Editing a nanobody against an HPr family phosphocarrier protein

Target, an HPr family phosphocarrier protein from Eubacteriales: MTKVRISFWDMDSIIKFMEITGTYSYNMELSCGNYVVDAKSVLAVFAMRTARNLELRIHSSECDDLLRDLEVYRDQWKLEHETMAIC

Starting nanobody (VHH): QVQLVESGGGLVQPGGSLRLSCAASGITFDYYIMGWYRQAPGKQRELVARSLSDGTTTYADSVKGRFTISRDNDKSTVYLQMNSLKPEDTAVYYCNIIELSEDTYDAYESWGQGTQVTVSS

This is the structural model for those sequences.
Amino acid sequence: MTKVRISFWDMDSIIKFMEITGTYSYNMELSCGNYVVDAKSVLAVFAMRTARNLELRIHSSECDDLLRDLEVYRDQWKLEHETMAIC
Amino acid sequence: QVQLVESGGGLVQPGGSLRLSCAASGITFDYYIMGWYRQAPGKQRELVARSLSDGTTTYADSVKGRFTISRDNDKSTVYLQMNSLKPEDTAVYYCNIIELSEDTYDAYESWGQGTQVTVSS
């Protein structure tokens, strides 16, 4: 299982995320605290879109292709949490 | 509220083709995702194909290369072209729309009534 932290920043980023998760056959879950949802569900992902500590759980140890597509979402999370660390 | 009207289902022989249509009315939001799901007797409903608001498409592995989802230039209508049909494709096919409101951050899901597709020798 591979776990990565991600953030969304607008509606287009959410739509592109749904394309990415829909492209790959990996089982994927999006989590925040006690909530765990299917990362391929539009309703579930949209409901969690504003959470600050999202974690994508990928049920594969080899998913470099998916991780390349997610780079901008991982970079967004790092940016948001670097700002919090300054405060 | 969005209303979905499905058509195009029927009985076909294996290897045959069908084209499903789904016309939506009452869409009020800029972002919406349309898709096709199917449910065979005794099974859970499964995603078949999805047309995202940016024009991209995704497919279930079991239908890749055989089915094509498209959205016409008259927005609000989605099609599913089903080729090389197999008995395993027998199911009730449902059209689905999810509207996403950027302004209020609400999501609204609507389903069609379903159309039967039967593939039998």

The site is mostly helical. The target's Met11, Ile15, Val42, Leu43 and Phe46 offer a hydrophobic surface to the nanobody's CDR1 and CDR3 loops, and CDR3 also reaches target Arg49. CDR2 lies against the target's Ile15, Met18, Glu19 and Gly22 and hydrogen-bonds to the backbone of its Lys40.

Residues are numbered sequentially along each chain, without an antibody scheme. All structures and outcomes are computed, and none is confirmed by experiment. Each step is compared with the working design, the best so far.

1. Leu100→Pro in CDR3 is predicted to be strongly deleterious. Leucine rests against target Met11, Val42 and Phe46, whereas the variant cannot be placed reliably. Proline is shorter and restricts the backbone, so it may both vacate this patch and distort the loop.

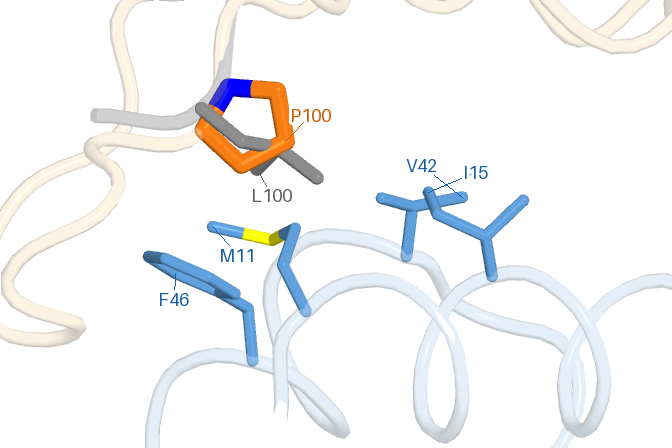
Leu100→Pro is laid onto the earlier pose near target Met11, Val42 and Phe46, with the old side chain gray, the new one orange and target residues blue. Throughout, dashed lines are the polar contacts of just the one model drawn; the description keeps to bonds found in a majority of the models.

2. With Tyr31→Asn in CDR1 and Leu100→Trp, predicted binding is greatly reduced. Tyr31 touches target Met11 and hydrogen-bonds to Asp12, but the variant's contacts are uncertain. Asparagine offers less hydrophobic surface, and tryptophan may overfill the leucine's space. Either could be responsible.

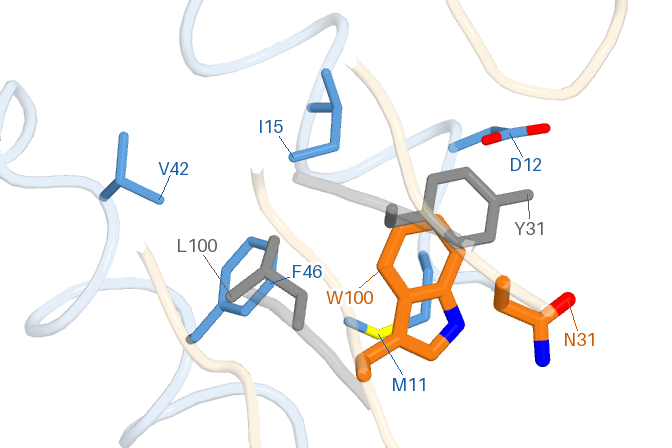
Tyr31→Asn and Leu100→Trp appear with target Met11, Asp12, Val42 and Phe46.

3. Leu100→Met and Tyr105→Val, both in CDR3, reduce predicted binding. Methionine keeps leucine's partners, and valine meets target Arg49 as tyrosine does. Elsewhere, binder Tyr31 loses its bond to target Asp12, and binder Ile33 and Asp54 leave target Ile15. Edits that preserve local contacts can apparently still shift neighboring loops.

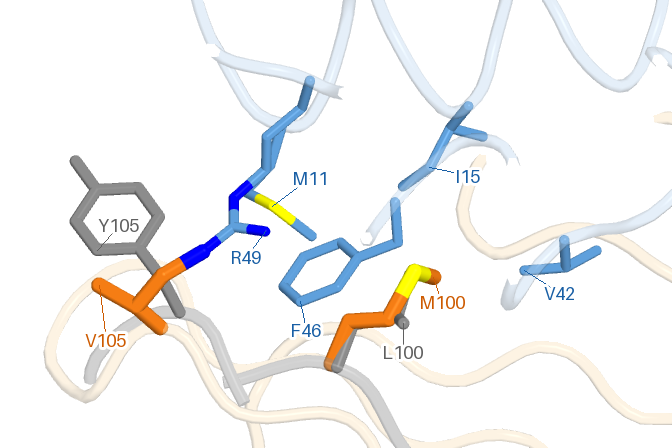
Leu100→Met and Tyr105→Val appear with target Met11, Val42, Phe46 and Arg49.

4. Glu102→Ile in CDR3 is predicted to be deleterious. Glutamate lies against target Met11. Isoleucine might seem a natural partner for methionine, yet the variant has no dependable pose, and the contacts do not reveal why.

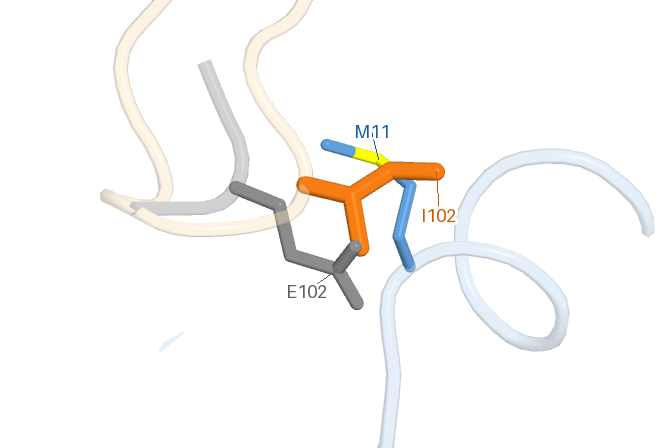
Glu102→Ile is shown beside target Met11.

5. Tyr31→Val with Leu100→Val sharply reduces predicted binding. Both original residues touch target Met11, and without them the placement is uncertain. Valine is hydrophobic but short and branched near the backbone, so it may fit poorly at one or both positions.

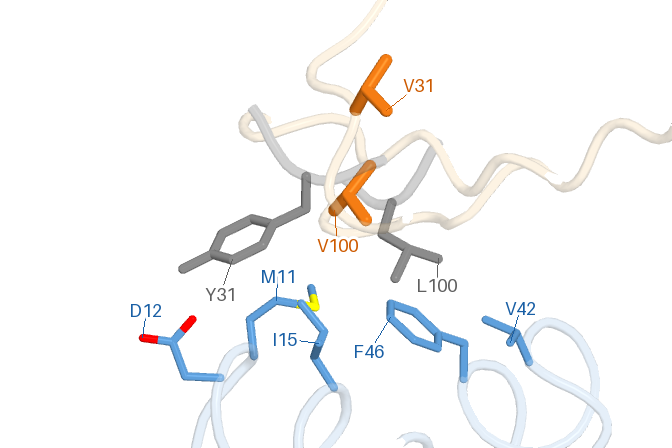
Tyr31→Val and Leu100→Val appear with target Met11, Asp12, Val42 and Phe46.

6. Pairing Tyr31→Trp with Asp106→Ile in CDR3 reduces predicted binding. Asp106 only grazes target Phe46, while tryptophan lacks the hydroxyl that tyrosine can offer target Asp12. No trustworthy pose emerges, and the effects of the edits cannot be separated.

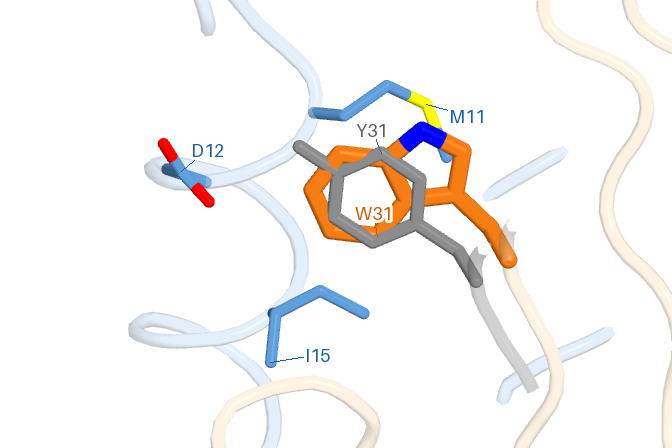
Tyr31→Trp is shown with target Met11, Asp12 and Ile15.

7. Ser53→Lys in CDR2 and Tyr105→Asp are together predicted to be deleterious. Serine brushes target Ile15, and tyrosine leans on target Arg49. Aspartate could in principle pair with that arginine, but the model is too uncertain to show it. A lysine near hydrophobic Ile15 may also be costly.

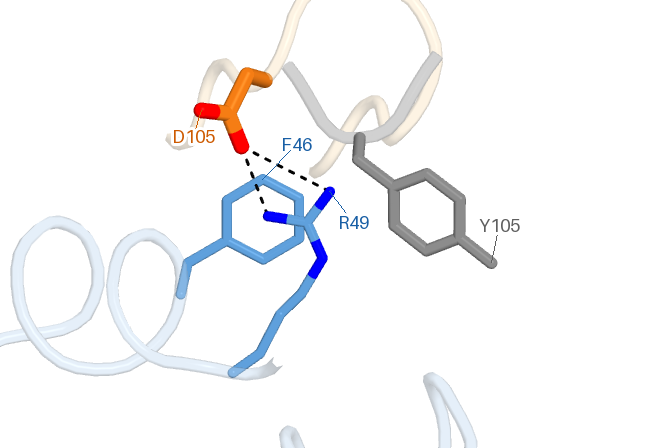
Tyr105→Asp is shown with target Phe46 and Arg49.

8. Thr104→Ser with Tyr105→Pro in CDR3 improves predicted binding. Threonine has no consistent partner, whereas Ser104 makes a backbone hydrogen bond to target Arg49. Proline only skims target Phe46 and Arg49, and binder Arg50 loses contact with target Val42. The pair may shape the loop to present its backbone, outweighing the lost packing. Both edits enter the working design.

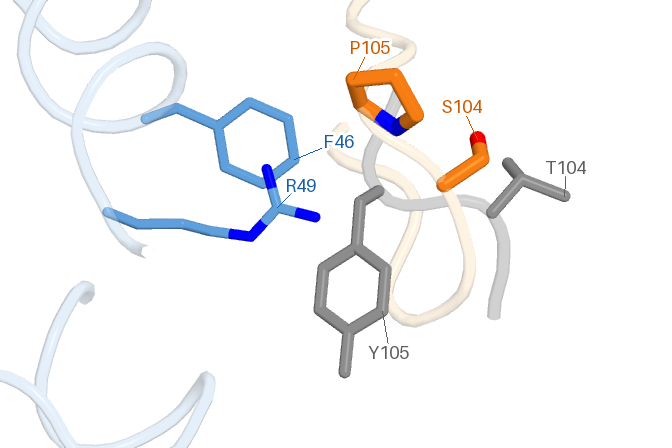
Thr104→Ser and Tyr105→Pro appear with target Phe46 and Arg49.

9. Asp54→Gly in CDR2 greatly reduces predicted binding. Aspartate sits against target Ile15, close to the like charge of target Glu19. Glycine removes that possible repulsion, yet the variant finds no reliable pose. Lost packing and a looser loop may cost more than removing the charge saves.

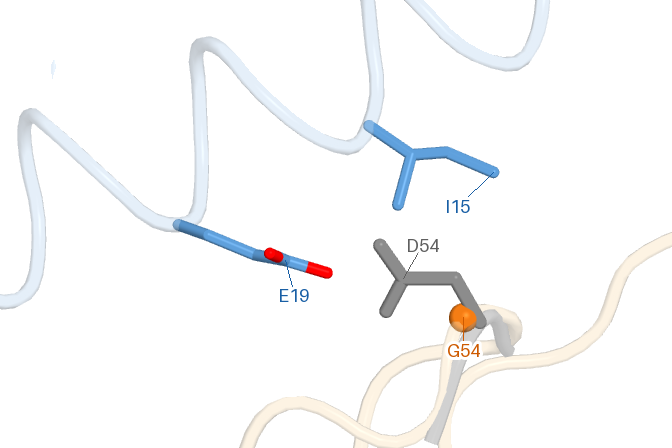
Asp54→Gly is shown with target Ile15 and Glu19.

10. Ala107→Phe in CDR3 is predicted to be strongly deleterious. Alanine's methyl group already reaches target Phe46, and with a ring in its place the complex becomes uncertain. There is probably too little room for the larger group.

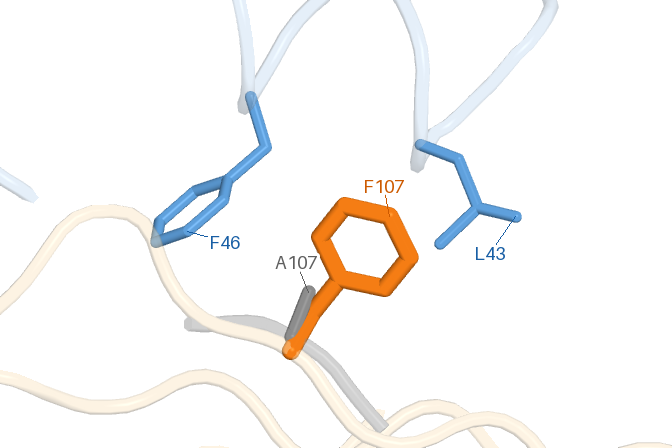
Ala107→Phe is shown with target Leu43 and Phe46.

11. Thr56→Asn and Thr58→Asn in CDR2 are together predicted to be beneficial. Both threonines touch target Glu19, and Thr58 also meets target Gly22. Asn56 now hydrogen-bonds to Glu19, while Asn58 bonds to that residue's backbone and stays against Gly22. Binder Arg50 gains a bond to the backbone of target Met18, although binder Ile33 leaves target Ile15. The longer amides plausibly reach polar groups that threonine cannot. Both edits are kept.

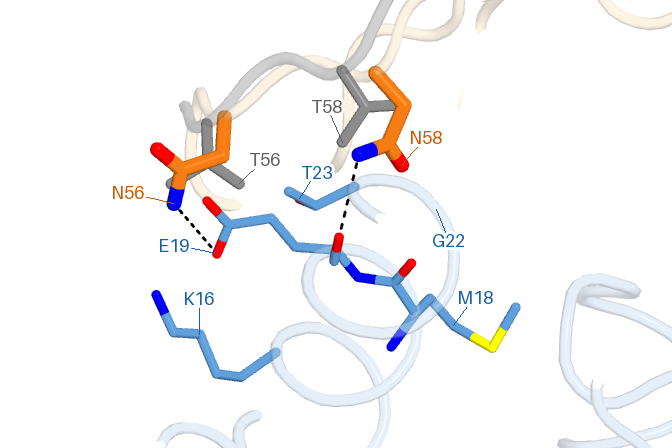
Thr56→Asn and Thr58→Asn appear with target Met18, Glu19 and Gly22.

12. After Asn58→Thr and Glu102→Val, predicted binding is greatly reduced. The edits remove the amide bonded to target Glu19's backbone and the glutamate touching target Met11, leaving the placement unresolved. Since an edit at binder position 102 is unfavorable alone in step 4, the loss cannot be assigned to the reversion.

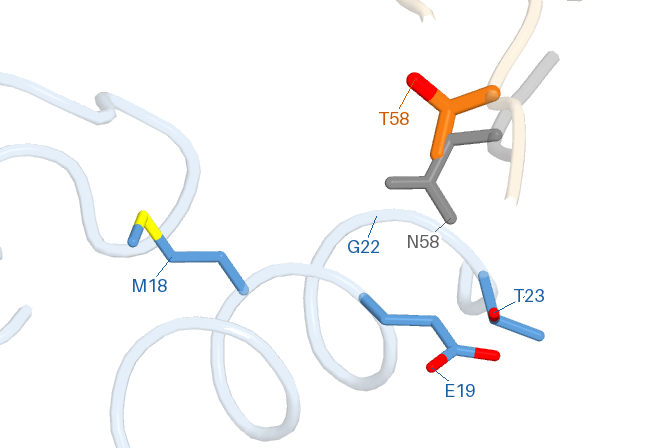
Asn58→Thr is shown with target Met18, Glu19, Gly22 and Thr23.

13. Tyr31→Met improves predicted binding. By now the tyrosine touches target Met11 without its earlier bond to Asp12. Methionine retains Met11 and adds target Ile15, suggesting that a flexible nonpolar chain follows this surface better than a rigid ring. The edit joins the working design.

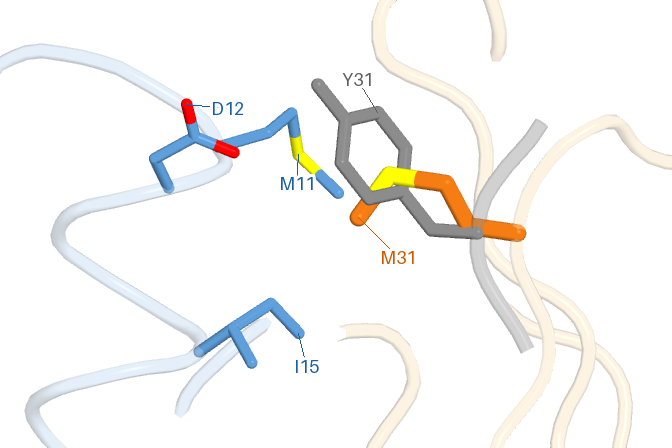
Tyr31→Met is shown with target Met11, Asp12 and Ile15.

14. Glu102→Tyr is predicted to be strongly deleterious. Tyrosine keeps the contact with target Met11, reaches target Asp10 and makes a backbone hydrogen bond to target Arg49. These gains do not explain the result, a reminder that extra contacts need not make a better design.

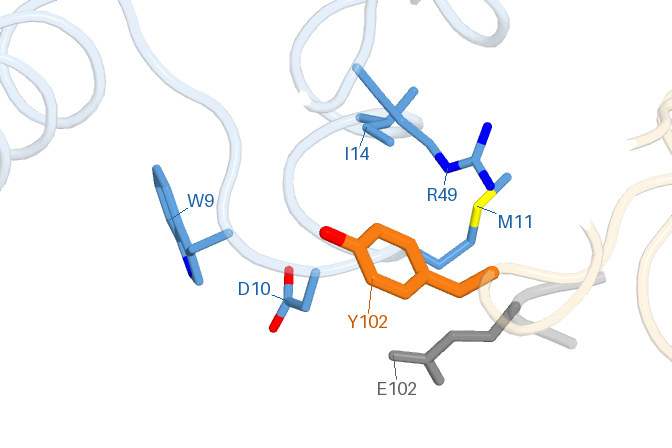
Glu102→Tyr is shown with target Asp10, Met11 and Arg49.

15. Glu109→Asp in CDR3 sharply reduces predicted binding. Glutamate lies along target Leu43, while the variant cannot be positioned with confidence. Because the charge is unchanged, the missing methylene probably matters for reach or packing.

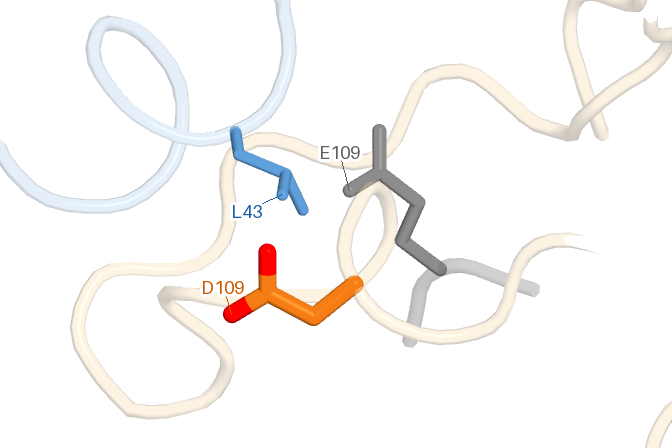
Glu109→Asp is laid onto the earlier pose beside target Leu43.

16. With Ala107→Met, predicted binding is reduced. Methionine keeps target Phe46 and adds Leu43 and Ala47, but binder Leu100 loses target Val42. Together with step 10, this suggests that bulk here disturbs nearby packing, with a flexible chain accommodated more easily than a ring.

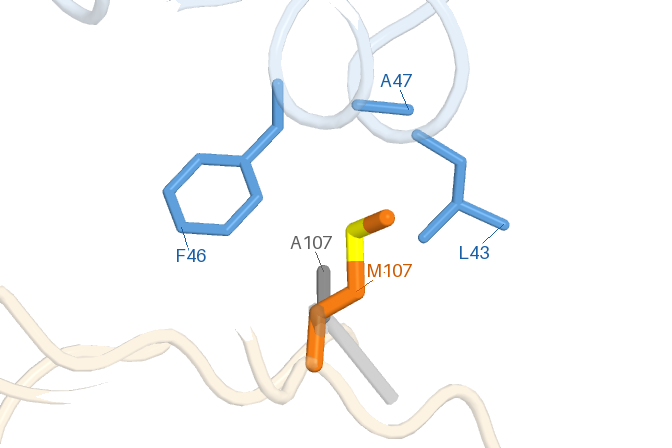
Ala107→Met is shown with target Leu43, Phe46 and Ala47.

The best design is that of step 13, carrying Tyr31→Met, Thr56→Asn, Thr58→Asn, Thr104→Ser and Tyr105→Pro. Its predicted binding is greatly improved over the start, and its interface is modelled with moderate confidence.

Final sequence: QVQLVESGGGLVQPGGSLRLSCAASGITFDMYIMGWYRQAPGKQRELVARSLSDGNTNYADSVKGRFTISRDNDKSTVYLQMNSLKPEDTAVYYCNIIELSEDSPDAYESWGQGTQVTVSS

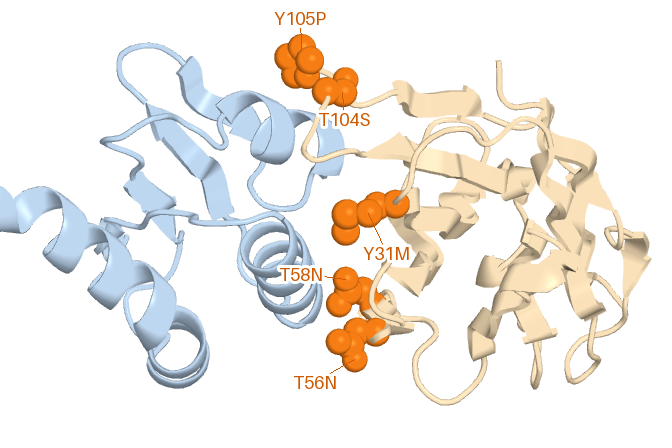
The final complex shows the target in pale blue, the binder in pale orange and the changed side chains as orange spheres.

The predictions favor well-fitted nonpolar cover for the target's Met11, Ile15, Val42, Leu43 and Phe46. The binder supplies it with flexible Met31, aliphatic Ile33, Ile98 and Leu100, and small Ala107. Around target Met18 and Glu19, they favor hydrogen bonds from binder Arg50 and the Asn56 and Asn58 pair, alongside packing by Leu52. Near target Arg49, they favor binder Ser104 and Pro105 together, with a backbone hydrogen bond. Binder positions 33, 50, 52 and 98 are never edited, so their roles rest on modelled contacts alone.

The predictions also favor keeping the binder's Asp54, Glu102 and Glu109, even though these acids lie against hydrophobic residues. They disfavor proline at position 100, glycine at 54, hydrophobic or aromatic replacements at 102, bulk at 107 and a shorter acid at 109.